Redesigning a minibinder for a Helicobacter CoA-binding protein

The target is CoA-binding protein from Helicobacter: MQIQELLKISKNIAIIGLSPLPSKPSFQVASYLQTKGYKIFPIYPRGEEILGEKVYKDLDELQEEMDIFLIFRNGEKCYTITQEILSSFKPKVIWLQLGICNQEAKALAVQKGVMFVQDCCIKIEREKYECKKV

The starting binder, our current lead, is: SELRRELVARVEERIEALAEARGGKANLTELDVQRLINQMDALVGEIEELSEKEDDEAYRKLAADIERRVAELAREDAQ

In silico complex, binder last:
């Protein structure tokens, strides 16, 4: 499945490390995704609401399947995060944002038949798909 | 103070490693700057969670410092 097709058919995006601070990239990307009609599930250790959505303190609180797990966390933490995701969910993709990589997490996702994207900005990819140059 | 110095040192190491991968600091792109900011943000977020403090102004200043350092390094290479 290509990234563009994935973004067209996806609706539910869990965002791990979605900060409530407006200047941080995770907040800005999440806000952008909301303007494109995606439902955002913030996963963050504090607060009750980010961008008008309930904050989930951990993955166990999620009551729905996710199409995308978008991760704004240190690359070194992403293997454990990927293990936790795959223990309870079967998303279309696990997506590590721009500048974030983990080869062991990639290998684990591939082994489980889950698409894995890393070092890639979901906002940039979404803009490419909608943007028609004139 | 000590925490800020540690963060700056880690960011400087990542700037140098990325510049090496690009064949020189003058080859760093705007996308590379965003990579560095996202990496720094992930480190800051972990520390702030432990300290239970969130500070948007401190983040903006640190991000601006990274952008300035990348530009300075690029100019040094271009001389």

Every structure and every verdict on binding here comes from computation, not measurement.

Problem 1. Binder Glu46, in helix 2, rests against target Asn74 and Lys77, while Asp56, in helix 3, hydrogen-bonds to target Ser23. What is the net effect of E46Q with D56V?

Solution. A predicted loss in binding, with no reliable placement on the target. Valine's side chain cannot hydrogen-bond, which may contribute.

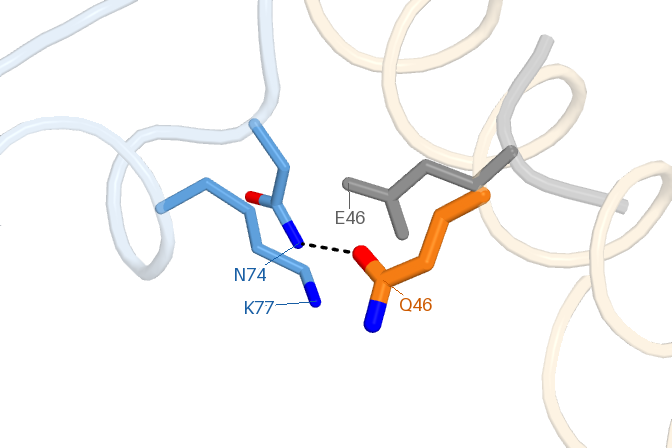
E46Q near target Asn74 and Lys77, with the old side chain gray, the new one orange and target residues blue. These views use one predicted model apiece and draw its polar contacts as dashes; the text counts only contacts that most of the models share.

Problem 2. Along binder helix 2, Asp41 and Glu48 form salt bridges with target Lys24, and Ala42 meets target Arg73 and Asn74. Might D41L, A42G and E48Q weaken binding?

Solution. Yes, far poorer binding is expected. The pose is uncertain, but neutralizing both partners of Lys24 is a plausible cause, and glycine may loosen the helix.

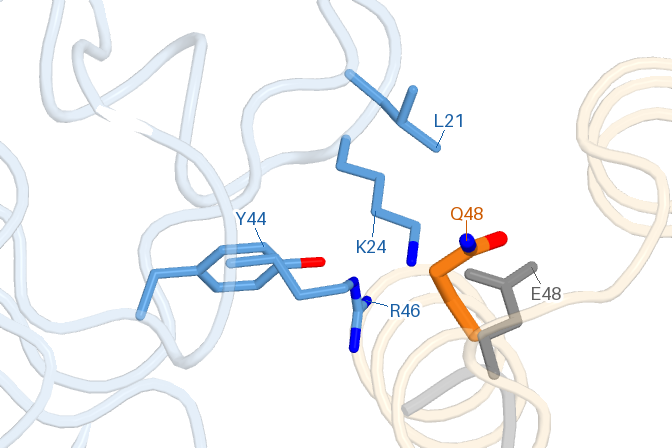
E48Q, overlaid on the lead's pose, near target Lys24 and Arg46.

Problem 3. Binder Arg35, in helix 2, pairs with target Asp119, and Arg60, in helix 3, hydrogen-bonds to target Ser23. Do R35Y, A42I and R60F strengthen binding?

Solution. No, predicted binding is much weaker, and no dependable complex emerges. Losing the arginines' polar contacts could hurt, as could crowding at position 42.

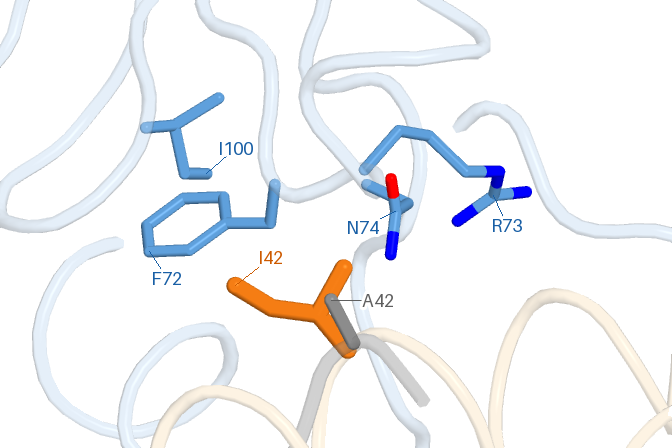
A42I near target Arg73 and Asn74.

Problem 4. Binder Ala42 sits against target Arg73 and Asn74, and nearby Val44 grazes target Lys24. What is the net effect of A42M with V44A?

Solution. A computed loss, with contacts unresolved. Methionine may be too bulky here, though this trial cannot separate the substitutions.

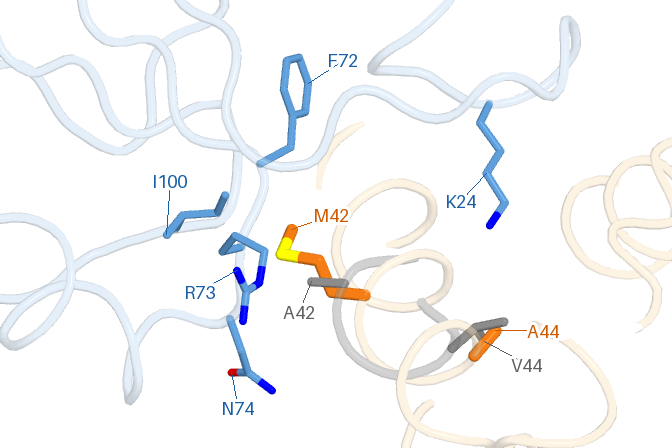
A42M and V44A near target Lys24, Arg73 and Asn74.

Problem 5. Binder Arg10, in helix 1, skims target Asn74; Leu31, in helix 2, touches target Leu98; and Asp56 bonds to target Ser23. Might R10K, L31I and D56E impair binding?

Solution. Yes, poorer binding is expected, without a trustworthy pose. Perhaps the longer glutamate misaligns the bonds to Ser23.

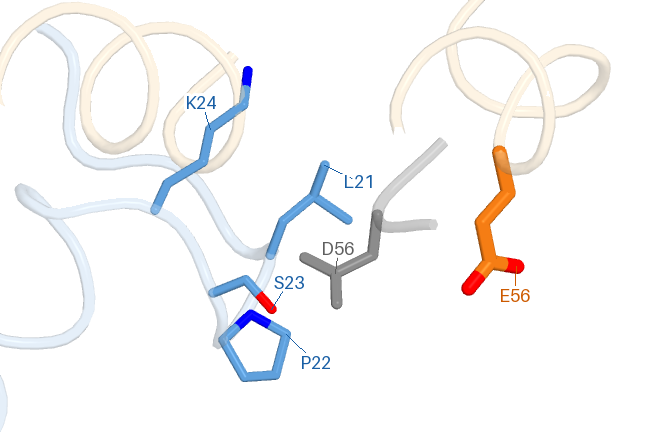
D56E, overlaid on the lead's pose, near target Leu21 and Ser23.

Problem 6. Binder Arg35 lies along target Leu98 and Gly99 while pairing with Asp119. Does R35K alone strengthen binding?

Solution. No, it is predicted to weaken it, and the placement becomes uncertain. Charge alone seems insufficient: arginine's reach and broad hydrogen-bonding tip probably matter.

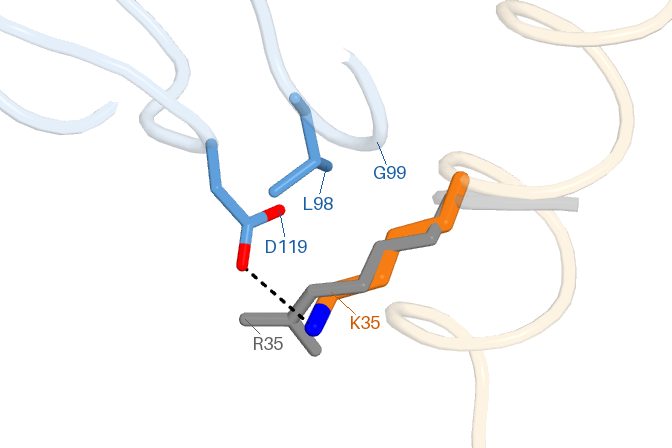
R35K near target Leu98, Gly99 and Asp119.

Problem 7. Binder Ile37, in helix 2, brushes target Pro25; Glu46 meets target Asn74 and Lys77; and Tyr59, in helix 3, covers target Ser23 through Pro25. What follows from I37L, E46N and Y59E?

Solution. A large predicted loss, with no settled pose. Removing the aromatic ring and the acid near Lys77 may both contribute.

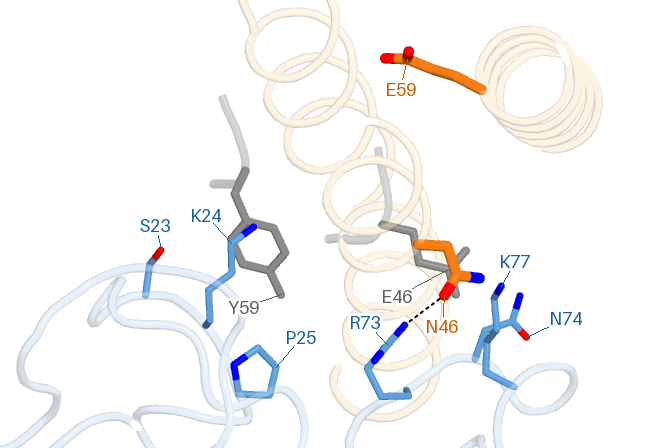
E46N and Y59E near target Ser23, Lys24, Pro25, Asn74 and Lys77.

Problem 8. Neither binder Val11, in helix 1, nor Lys53, in a loop, steadily touches the target. Might V11L with K53E bind more poorly?

Solution. No; it is expected to bind better, and becomes the current lead. Neither new residue makes steady contact, but binder Arg10 gains a salt bridge to target Glu76, and binder Leu43 and Glu49 meet target Asn74 and Tyr44, respectively. The benefit may be indirect, through internal packing or overall charge.

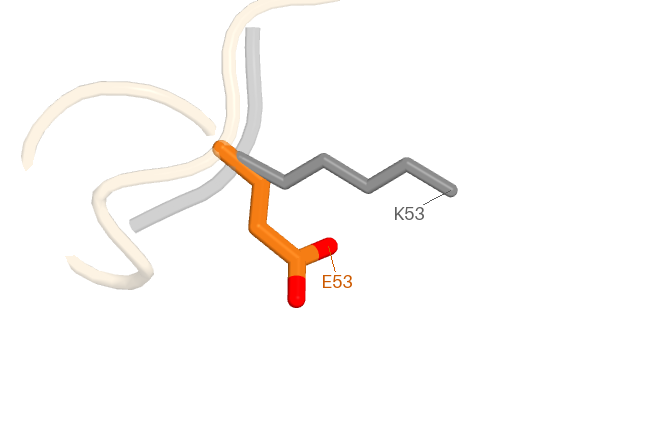
K53E, with no target residue close enough to draw.

Problem 9. Binder Leu43, in helix 2, now leans on target Asn74. Does L43Y strengthen binding?

Solution. Yes, predicted binding improves, and L43Y joins the current lead. Tyrosine only grazes Asn74, and binder Arg10 loses its salt bridge, so the contacts do not explain the gain.

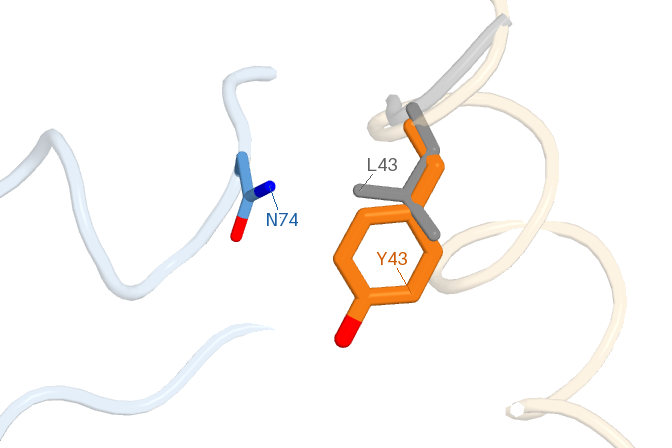
L43Y near target Asn74.

Problem 10. Binder Tyr43 skims target Asn74; in helix 3, Ala58 has no steady partner and Tyr59 covers target Ser23 through Pro25. What is the net effect of Y43I, A58S and Y59D?

Solution. A large computed loss. Binder Asp59 forms a salt bridge with target Lys24 but leaves Ser23 and Pro25, while the other two positions' contacts stay as they were. A charge pair seems a poor replacement for the ring's broad surface.

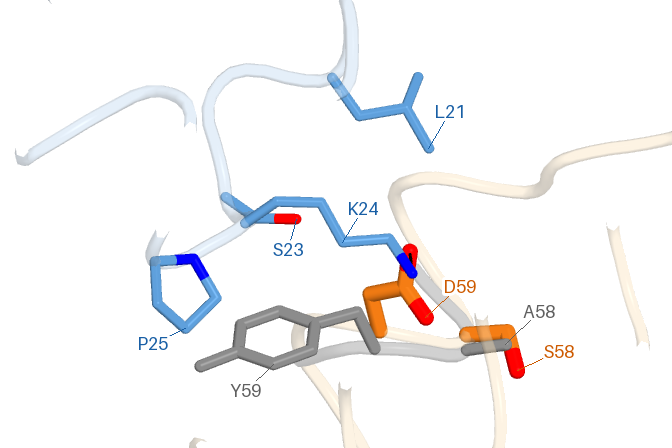
Y59D and A58S near target Ser23, Lys24 and Pro25.

Problem 11. Binder Gln39, in helix 2, hydrogen-bonds to target Gly99's backbone. Binder Glu46 bonds to target Asn74 and Lys77, and loop residue Glu54 to target Tyr44 and Arg46. Might Q39V, E46P and E54D weaken binding?

Solution. Yes, much poorer binding is expected. Of those bonds, only the salt bridge to Arg46 survives. The lost polar contacts probably matter, and proline may distort helix 2.

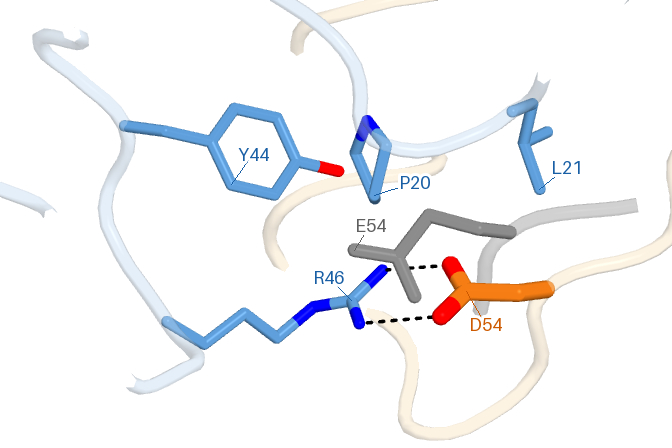
E54D near target Leu21, Tyr44 and Arg46.

Problem 12. Binder Arg35, Asp41 and Glu54 pair with target Asp119, Lys24 and Arg46, respectively. Do R35F, D41I and E54G strengthen binding?

Solution. No, modelled binding is far weaker and the pose unreliable, plausibly because no replacement can form a salt bridge.

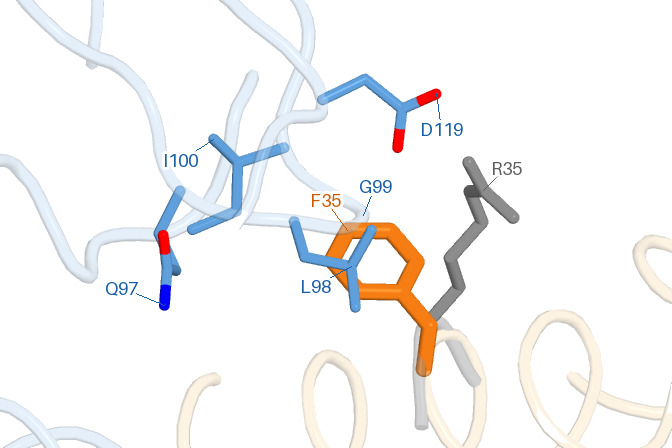
R35F, overlaid on the lead's pose, near target Leu98 and Asp119.

Problem 13. Binder Asp41 pairs with target Lys24. What is the net effect of D41Q alone?

Solution. A predicted loss. Glutamine hydrogen-bonds to Lys24 and touches target Pro25, but this apparently fails to replace the salt bridge. Other contacts also disappear, including binder Asp56's bond to target Ser23's backbone.

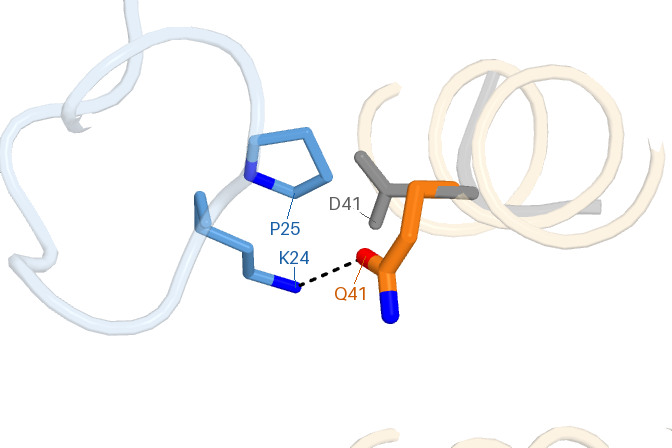
D41Q near target Lys24 and Pro25.

Problem 14. Binder Arg10 brushes target Glu76, while Arg35 and Asp41 pair with target Asp119 and Lys24. Might R10H, R35L and D41E impair binding?

Solution. Yes, far poorer binding is expected, with no credible placement. Losing Arg35 is a likely contributor, since even lysine falls short there.

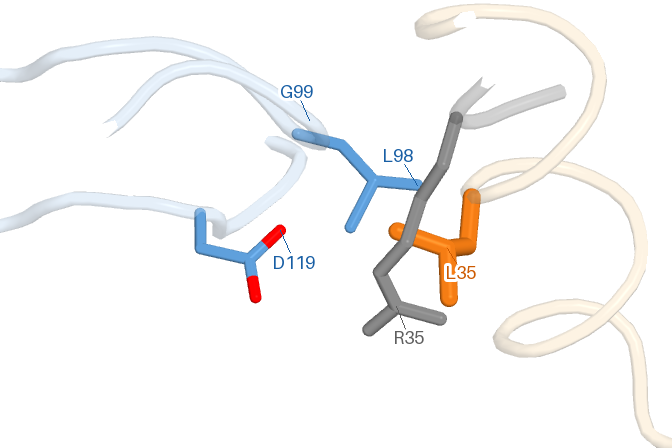
R35L near target Leu98, Gly99 and Asp119.

Problem 15. Binder Asp41 pairs with target Lys24, loop residue Glu52 touches target Arg46, and Tyr59 covers target Ser23 through Pro25. Do D41Q, E52Q and Y59W strengthen binding?

Solution. Yes, stronger binding is predicted, and all three enter the current lead. Binder Trp59 keeps the ring's contacts and adds a hydrogen bond to target Ser23's backbone. Gln41 now bonds to target Ser26, and Ile37 settles against target Pro25, while Gln52 hardly reaches Arg46. Since D41Q alone is unfavorable, its companions presumably outweigh it or change its setting, though neither is tested separately.

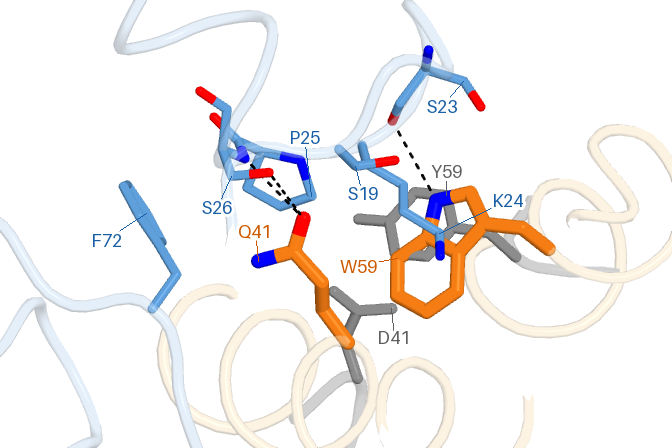
Y59W and D41Q near target Ser23, Lys24, Pro25 and Ser26.

Problem 16. Binder Arg35 and Glu46 pair with target Asp119 and Lys77, and Trp59 lies over target Ser23 through Pro25. What is the net effect of R35K, E46N and W59Q?

Solution. A large predicted loss, leaving the pose in doubt. Removing the ring and the acid probably compounds the cost of R35K.

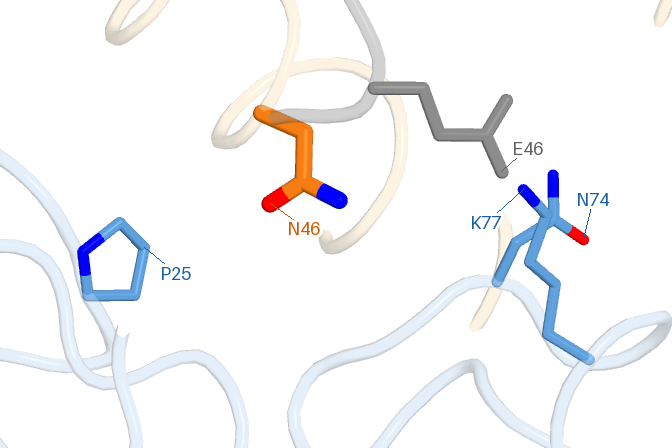
E46N, overlaid on the lead's pose, near target Asn74 and Lys77.

Problem 17. Binder Leu31 rests against target Leu98. Might L31I alone bind more poorly?

Solution. No; predicted binding is similar, and the current lead stands. Isoleucine keeps the contact, suggesting that either hydrophobic shape serves.

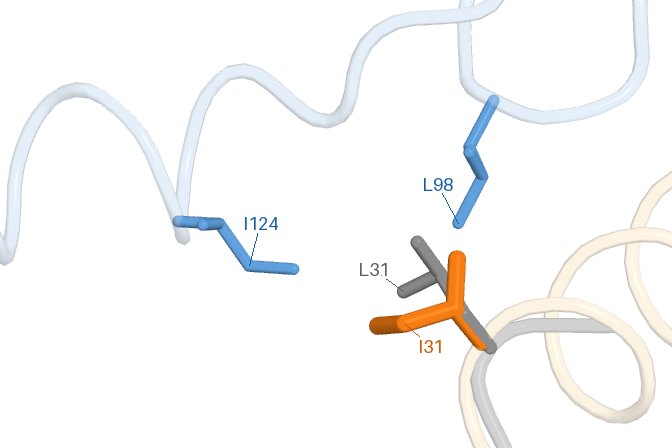
L31I near target Leu98 and Ile124.

The best design comes from trial 15 and carries V11L, D41Q, L43Y, E52Q, K53E and Y59W. It is predicted to bind far better than the starting binder: SELRRELVARLEERIEALAEARGGKANLTELDVQRLINQMQAYVGEIEELSQEEDDEAWRKLAADIERRVAELAREDAQ

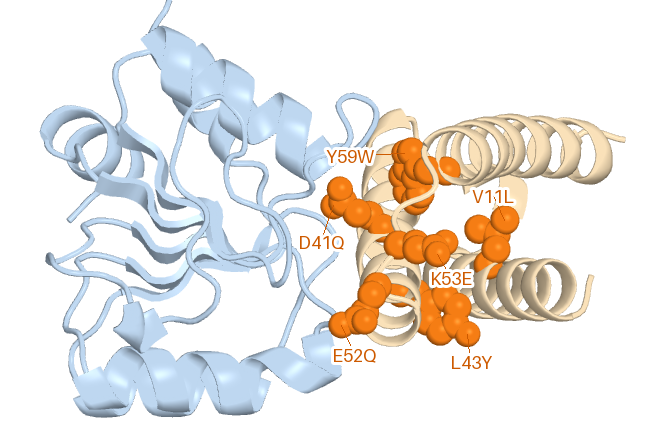
The final complex, with the target pale blue, the binder pale orange and the changed side chains as orange spheres.

What does this target want? The predictions favor matched charges with enough reach: binder Arg35 for target Asp119, and binder Glu46, Glu48 and Glu54 for target Lys77, Lys24 and Arg46, respectively. Of these, only Arg35 is tested alone. Against the target's Ser23 to Ser26 stretch, they favor a large aromatic at binder position 59, hydrogen-bonding Asp56 and a polar residue at 41, with glutamine favored only alongside Trp59 and Gln52.

The modelled interface also uses binder Asn38 and Gln39 to bond to the backbone of target Leu98 and Gly99, with leucine or isoleucine at binder position 31 and a small alanine at 42. Judging mostly from combined substitutions, the predictions disfavor replacing Arg35, shortening or neutralizing those glutamates, removing the ring at 59, enlarging residue 42, and putting glycine or proline into helix 2.